Q: The target is a helix-turn-helix transcriptional regulator from Pedobacter: MKIGFILKELRSLKGATQQKIADILNVERSTYCKWETDKITVDVKRLQEIANIYGLDLEYMGRCVEAQKIISKNDVTRFILMAESKAKV

The starting antibody Fv, numbered sequentially along each chain, is: VH: QVQLVQSGAEVKKPGASVKVSCKASGYTSSFALVVWVRQAPGQGLEWMGDLFPGQDKAFYSENFKGRVTMTRDTSTSTVYMELSSLRSEDTAVYYCARLTVLRPKKDHWGQGTLVTVSS VL: DIQMTQSPSSLSASVGDRVTITCQASQDIGRNLSWYQQKPGKAPKLLIYYTDYLKDGVPSRFSGSGSGQDYTLTISSLQPEDFATYYCLQDTIDSWTFGQGTKLEIK

Here is the predicted structure of the unmutated complex.
């Protein structure tokens, strides 16, 4: 399952460097870069931590993956910004 | 609904430290970001730094680096901002905010904590 | 460091007026610009995020626009409850910078 584009779009939307995201996660920048390029698989725990940086959850990330199959990559950015998180306490 | 309750007002002497708490009540939440902002009397808003509580990672404004520390206690849903080596210019209302980075739908601000530093 | 220059510093207007407040960033901030309203003795309240997204519950008379370095908050028909100080915030994940604020007074 490809997630790297969504990770890159989230980071790009907030104007962050790969180094900044890696620092937040306490990982090497090269590891994060490999996640963004789908060269290594991001595990569920790490995906949840990445989503949490942006105030999102795994349910929302799944919706982004599904939207990616239906709409153009140019429109995924708009989807990311407009869709509401369903995360509850 | 979420409420952020900050610790009460404090009066300090120059050179002392202050530790302001910010507690979320009403639910447990995985808010992505906690931000501390202060406002001196009659002045604008000034960012002090932020904490990613999930990763226990803080980033500080250069203006406060070396004097500010932000920490968390996950068992009580509380975050803290400690400012050391206080000066009269540090007299301000200190706000915490719990924010979502992309979706500020659930953004919440504390009520503010007045810290007065008297010479 | 990114600097934010907000204009005007203060503004007097009548109920029903169209009001425009601007912020200029020292560099391209990629539309990471929020607008806050603050009334005396209260915490700031988010109005708009990511340039032009209205936070839930904010009246539709508030709108935002801009790109690159130049951003605008517009109130299409000023209401008595809109007396406040308005701040822009550049909120890239790397750092945060507020504009100096615009005090909006009704004549």
């Amino acid at each position: 399952m490809k997630i790297g584009f969504i990770l890159k779009e989230l980071r790009s939307l907030k104007g962050a460097t790969q180094q900044k995201i890696a620092d937040i996660l306490n990982v090497e920048r090269s590891t994060y870069c490999k996640w963004e390029t789908d060269k290594i698989t991001v595990d569920v725990k790490r995906l949840q931590e990445i989503a949490n940086i942006y105030g999102l959850d795994l349910e929302y990330m799944g919706r982004c993956v599904e939207a990616q199959k239906i709409i153009s990559k140019n429109d995924v950015t708009r989807f990311i910004l407009m869709a509401e998180s369903k995360a509850k306490v | 609904q979420v409420q952020l309750v900050q610790s009460g007002a404090e009066v300090k002497k120059p050179g002392a430290s202050v530790k302001v708490s910010c507690k979320a009540s009403g639910y447990t939440s995985s808010f992505a970001l906690v931000v501390w902002v202060r406002q001196a009397p009659g002045q604008g808003l000034e960012w002090m730094g932020d904490l990613f509580p999930g990763q226990d990672k803080a980033f500080y404004s250069e203006n406060f680096k070396g004097r500010v520390t932000m920490t968390r206690d996950t068992s009580t849903s509380t975050v803290y901002m400690e400012l050391s080596s206080l000066r009269s210019e540090d007299t301000a209302v200190y706000y915490c905010a719990r924010l979502t980075v992309l979706r500020p739908k659930k953004d919440h601000w504390g009520q503010g904590t007045l810290v007065t530093v008297s010479s | 460091d990114i600097q934010m220059t907000q204009s005007p510093s203060s503004l007097s207007a009548s109920v029903g007026d169209r009001v425009t407040i601007t912020c200029q960033a020292s560099q391209d901030i990629g539309r990471n610009l929020s607008w806050y309203q603050q009334k005396p003795g209260k915490a700031p309240k988010l109005l708009i995020y990511y340039t032009d997204y209205l936070k839930d519950g904010v009246p539709s008379r508030f709108s935002g626009s801009g790109s690159g370095q130049d951003y605008t908050l517009t109130i299409s028909s000023l209401q008595p409850e809109d007396f406040a100080t308005y701040y822009c915030l550049q909120d890239t994940i790397d750092s945060w910078t507020f504009g100096q604020g615009t005090k909006l007074e009704i004549k």

A: Every structure and binding effect here is a computed prediction rather than a measurement.

Q: The first variant combines heavy-chain H:V101Y with light-chain L:D94E. H:Val101 touches the target's Lys14, Ile53 and Tyr54, and the L:Asp94 backbone hydrogen-bonds to its Lys20. Would these changes hurt the binder's grip?

A: No, they are predicted to improve it, so this becomes the reference for further changes. H:Tyr101 touches only target Lys14. L:Glu94 keeps the backbone bond, rests against target Ala16 and Lys20, and hydrogen-bonds to Thr17, probably thanks to its longer reach. This variant alone cannot apportion the credit.

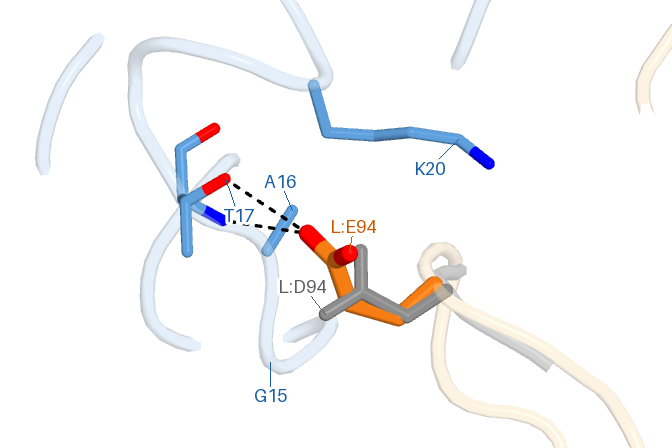
L:D94E near target Ala16, Thr17 and Lys20, with the old side chain gray, the new one orange and target residues blue. Dashes in these pictures mark polar contacts in a single prediction; only those that persist from model to model count as bonds in the text.

Q: H:Phe59 lies against target Lys20, Asp23 and Ile24. Gain, loss or no change from H:F59M?

A: A large predicted loss. No reliable binding arrangement emerges, so it is only an inference that this helix surface prefers a flat ring to a flexible chain.

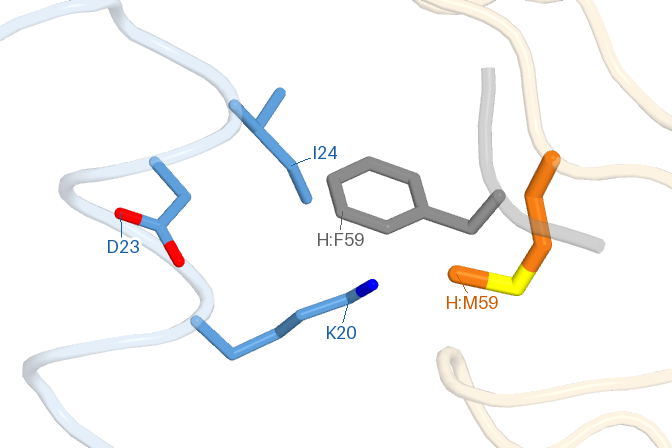
H:F59M beside target Lys20, Asp23 and Ile24.

Q: L:Asn32 sits against target Lys14, hydrogen-bonding to it and to the Leu13 backbone. Does L:N32S make the binder less effective?

A: Yes, modelled binding is weaker. Serine keeps the Lys14 bond but seems too short to reach Leu13. New contacts elsewhere, including a salt bridge from H:Lys105 to target Asp57, do not compensate.

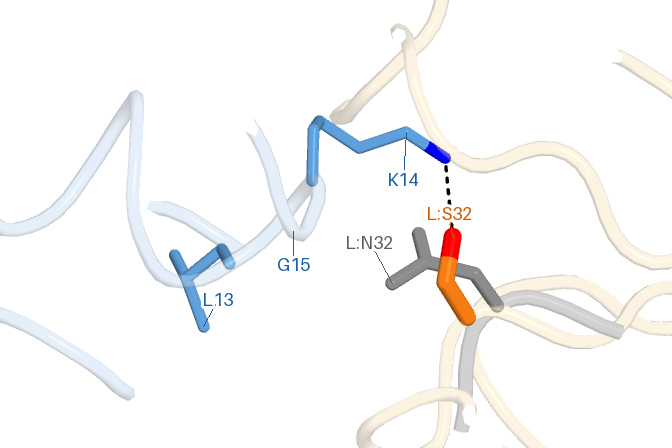
L:N32S beside target Leu13, Lys14 and Gly15.

Q: H:Phe52 touches target Ile24 and Ile53. If H:F52V were the only difference from the reference, would binding stay the same?

A: No, it is predicted to fall sharply. Valine only grazes Ile24 and misses Ile53, and H:Gln55 loses its hydrogen bond to target Glu49. Spanning both isoleucines apparently takes size as well as hydrophobicity.

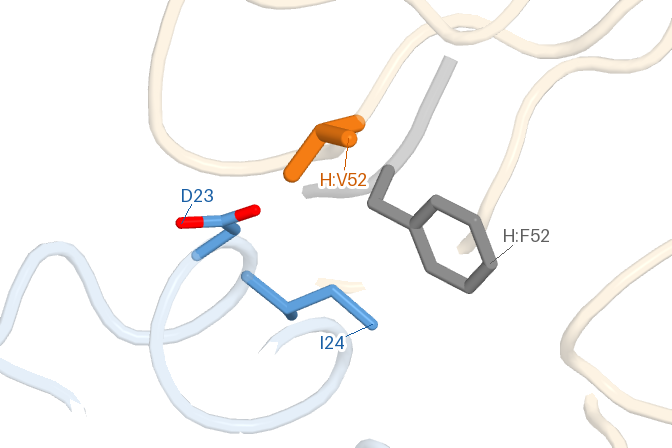
H:F52V near target Asp23 and Ile24, with the old binder laid onto the new pose.

Q: H:Gln55 touches target Leu25 and Asn26 and hydrogen-bonds to Glu49, while L:Thr92 touches target Gly15. How does H:Q55N with L:T92S stack up against the reference?

A: Far behind in predicted binding. H:Asn55 bonds to the target's Ile24 backbone instead, and L:Ser92 stays on Gly15, adding a bond to its backbone. Three other heavy-chain residues lose packing. The shorter amide may be responsible, but neither change is isolated.

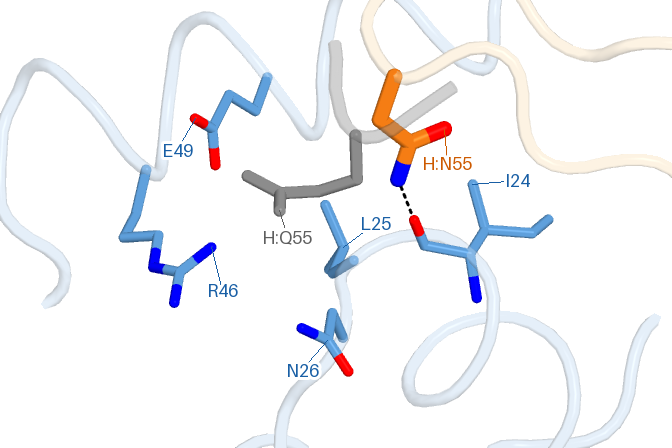
H:Q55N among target Ile24, Leu25, Asn26 and Glu49.

Q: L:Tyr53 touches target Met82. L:Ile93 nestles among target Lys14, Ala16, Lys20, Ile21 and Tyr54, bonding backbone to backbone with Lys14. Would L:Y53W with L:I93K hurt the grip?

A: Yes, predicted binding weakens greatly, and the binder cannot be placed with confidence. A positive charge in a partly hydrophobic site between two lysines is a plausible cause, though the bulkier tryptophan could contribute.

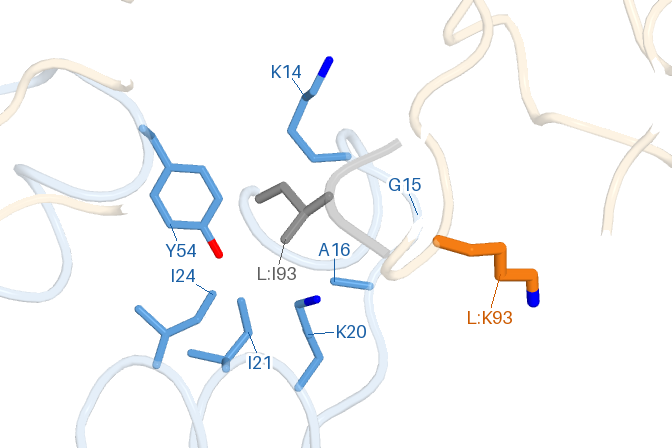
L:I93K, laid onto the earlier design's pose, among target Lys14, Ala16, Lys20, Ile21 and Tyr54.

Q: H:Arg103 leans on target Leu81 and Met82. Gain, loss or no change from H:R103K?

A: Essentially no change is predicted, and the reference stays. Lysine just brushes the target from Leu81 to Ser85, suggesting that arginine's packing there adds little.

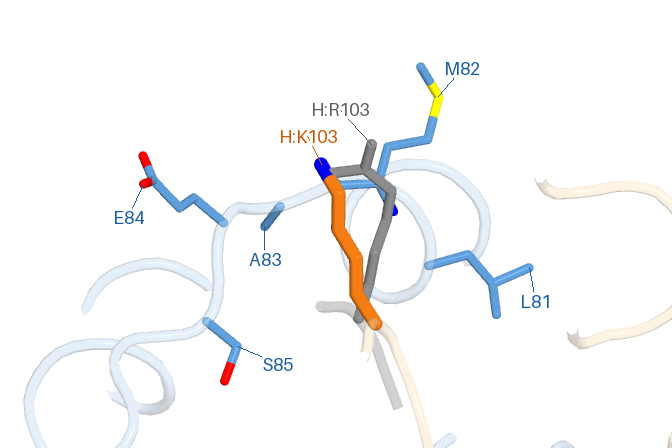
H:R103K beside target Leu81 through Ser85.

Q: L:Glu94 contacts target Ala16, Thr17 and Lys20. Does L:E94N render the binder less effective?

A: Yes, computed binding drops. Asparagine keeps the backbone bond to Lys20 and bonds to the target's Gly15 backbone, but gives up the Thr17 bonds and the packing. Like the original aspartate, it is probably too short.

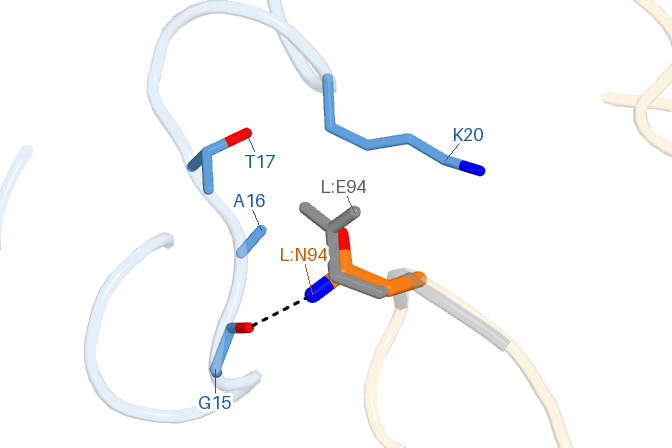
L:E94N near target Gly15, Ala16, Thr17 and Lys20.

Q: L:Asn32 bonds to target Leu13 and Lys14, and L:Thr92 touches target Gly15. With L:N32L and L:T92S together, would binding remain the same?

A: No, it is expected to decrease. Both new residues touch the same partners, but leucine's side chain cannot hydrogen-bond, and L:Asp91 loses its salt bridge to Lys14. That lysine may be left short of polar partners.

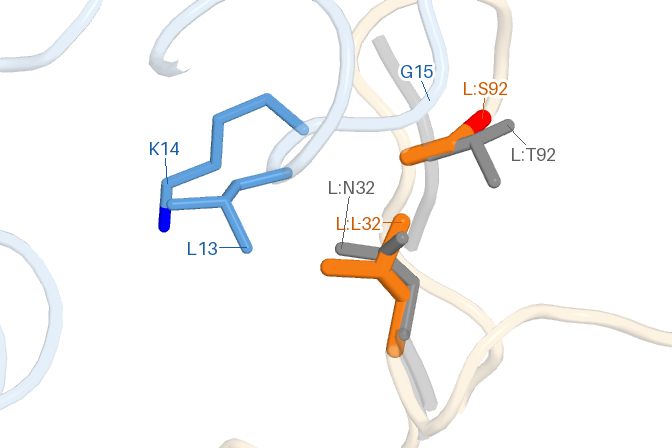
L:N32L and L:T92S beside target Leu13, Lys14 and Gly15.

Q: L:N32Q with L:Y53F alters that same asparagine and the tyrosine on target Met82. How does this variant compare with the reference?

A: It is predicted to be far behind, with no dependable pose to read contacts from. Glutamine may overshoot, or the tyrosine's hydroxyl may matter; the two effects cannot be separated.

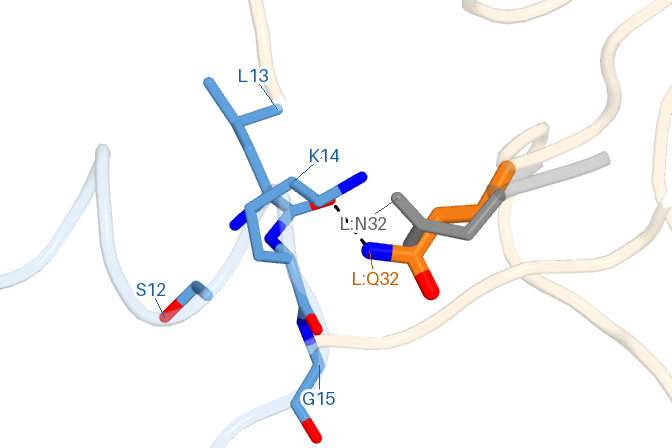
L:N32Q near target Ser12 through Gly15.

Q: H:Tyr101 touches target Lys14. Would reverting it with H:Y101V hurt the grip?

A: No, modelled binding holds steady, and the reference keeps tyrosine. Valine regains target Ile53 and Tyr54, still touches Lys14 and bonds to it through its own backbone. This points to L:D94E as the main source of the first variant's gain.

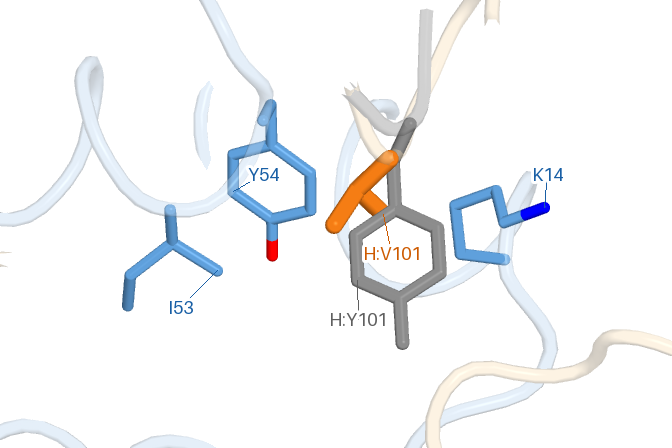
H:Y101V beside target Lys14, Ile53 and Tyr54.

Q: H:Gly54 has no consistent contact with the target. Gain, loss or no change from H:G54M?

A: A predicted gain, making this the new reference. Methionine lies against target Glu49 and Asn52, probably filling space that glycine leaves empty. The H:Phe31 backbone also bonds to Asn52, and H:Gln55 shifts from target Leu25 and Asn26 to Ile24.

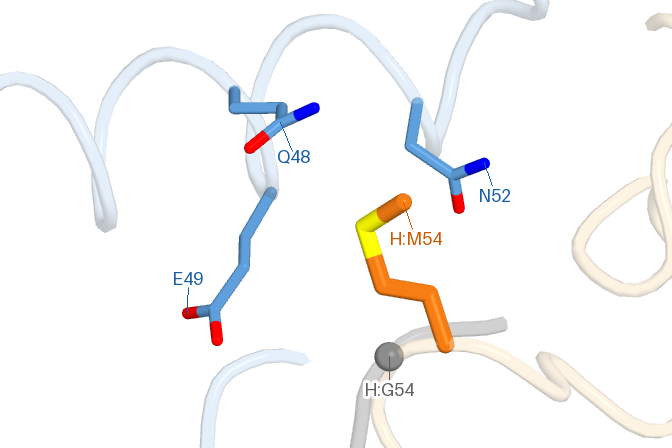
H:G54M beside target Gln48, Glu49 and Asn52.

Q: L:Asn32 still bonds to target Leu13 and Lys14. Does L:N32L alone make the binder less effective?

A: Yes, far less effective in the prediction. Leucine merely rests on Lys14, and backbone bonds from H:Leu102 to target Tyr54 and from L:Glu94 to target Lys20 vanish too. Asparagine's hydrogen bonds seem to help seat the surrounding loops.

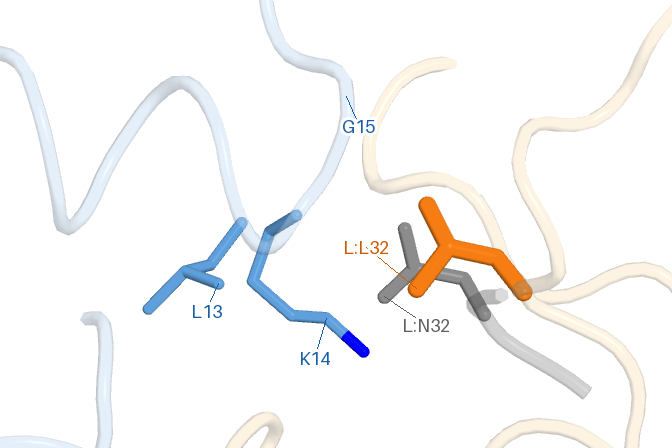
L:N32L near target Leu13, Lys14 and Gly15.

Q: H:Met54 covers target Glu49 and Asn52. If H:M54N were the only difference, would binding remain the same?

A: No, computed binding falls steeply. Asparagine touches target Ile24 and bonds to the Glu49 backbone, but it leaves Asn52, and H:Phe31 loses its bond there. The new hydrogen bond apparently cannot replace a long side chain's packing.

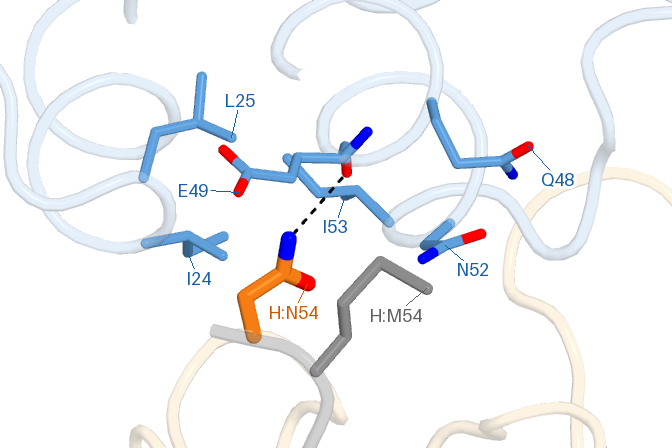
H:M54N among target Ile24, Glu49 and Asn52.

Q: H:Arg103 now touches target Tyr60 and forms a salt bridge with Glu84, while L:Asn32 holds target Leu13 and Lys14. How does H:R103E with L:N32D stack up?

A: Far behind the reference in predicted binding. H:Glu103 only skims the target, and L:Asp32 forms a salt bridge with Lys14 but loses the Leu13 bond. Repulsion from Glu84, aspartate's inability to donate a hydrogen bond, or both could explain it.

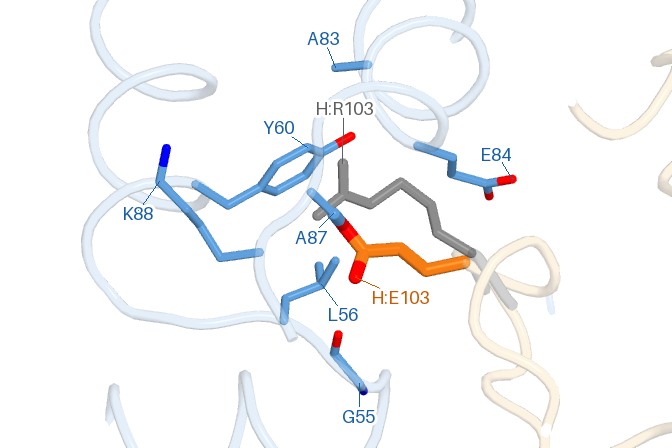
H:R103E near target Gly55, Leu56, Tyr60, Ala83 and Glu84.

Q: H:Tyr101 and L:Ile93 both contact target Lys14, and the isoleucine also meets Ala16, Lys20 and Tyr54. Would H:Y101V with L:I93L hurt the grip?

A: No, binding is expected to hold, and the reference stands. Valine touches Lys14 and Tyr54. Leucine keeps the backbone pairing with Lys14 and the packing on Lys14 and Ala16, so a similar hydrophobic residue seems acceptable here.

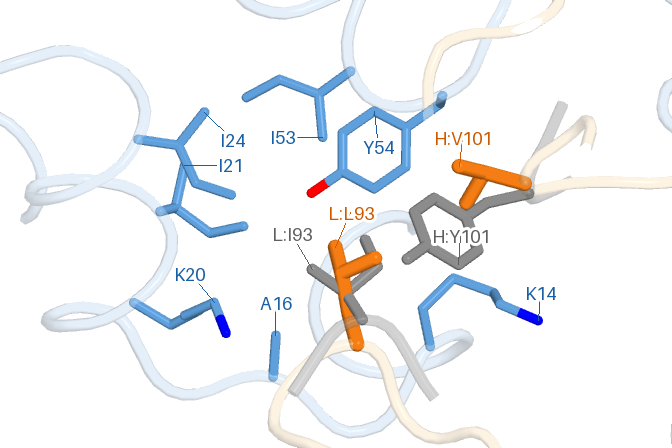
L:I93L and H:Y101V among target Lys14, Ala16, Lys20 and Tyr54.

Q: H:Leu99 makes no lasting target contact. Gain, loss or no change from H:L99Y?

A: No appreciable change is predicted, so leucine stays. Tyrosine does not engage the target either, which probably explains the tolerance.

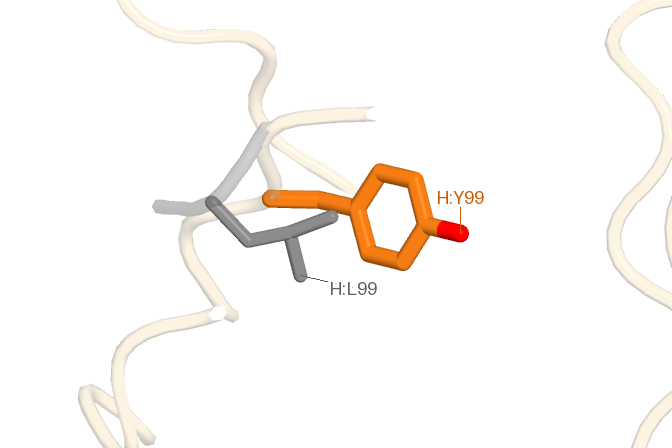
H:L99Y, with no target residue close enough to draw.

Q: H:Tyr101 contacts target Lys14, and L:Asn32 bonds to both Lys14 and Leu13. Does H:Y101V with L:N32L render the binder less effective?

A: Yes, predicted binding is much weaker. Valine touches target Lys14 and Tyr54, while leucine meets Leu13 and Lys14 without hydrogen bonds. L:N32L is the likely cause, since it does similar damage alone and the valine is tolerated in other variants.

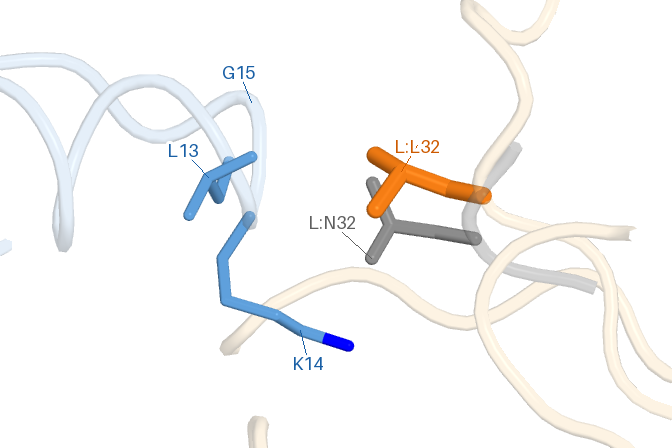
L:N32L beside target Leu13, Lys14 and Gly15.

Q: Which design comes out best overall?

A: The one carrying H:G54M, H:V101Y and L:D94E, with a confidently modelled interface and far better predicted binding than the start: VH: QVQLVQSGAEVKKPGASVKVSCKASGYTSSFALVVWVRQAPGQGLEWMGDLFPMQDKAFYSENFKGRVTMTRDTSTSTVYMELSSLRSEDTAVYYCARLTYLRPKKDHWGQGTLVTVSS VL: DIQMTQSPSSLSASVGDRVTITCQASQDIGRNLSWYQQKPGKAPKLLIYYTDYLKDGVPSRFSGSGSGQDYTLTISSLQPEDFATYYCLQDTIESWTFGQGTKLEIK

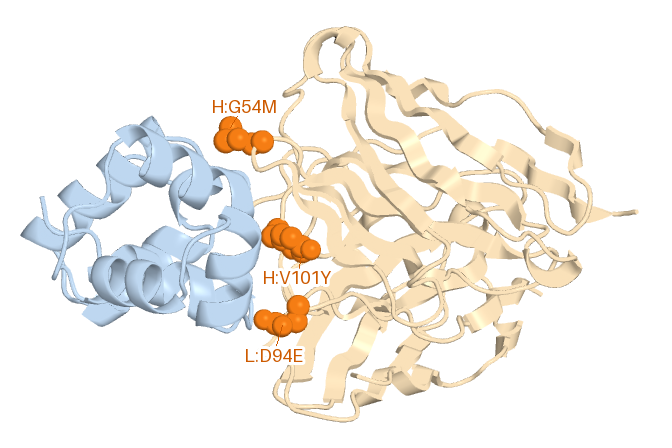
The whole final complex, target pale blue and binder pale orange, with side chains that differ from the start as orange spheres.

Q: What does this target want from a binder?

A: Around the target's Leu13 to Lys20, the predictions favor precise hydrogen bonding: the amide of L:Asn32 for Leu13 and Lys14, and the reach of L:Glu94 for Thr17, with hydrophobic isoleucine or leucine at L:93. On the target helices bearing Ile24 and Asn52, they favor broad packing from aromatic H:Phe52 and H:Phe59 and long H:Met54, probably helped by H:Gln55.

They allow valine or tyrosine at H:101, arginine or lysine at H:103, and leucine or tyrosine at H:99. They argue against replacing L:Asn32, removing either phenylalanine ring, or shortening H:Met54 or L:Glu94. Lysine at L:93 and glutamate at H:103 also look best avoided, as each puts like charges close together, though that evidence comes only from paired changes.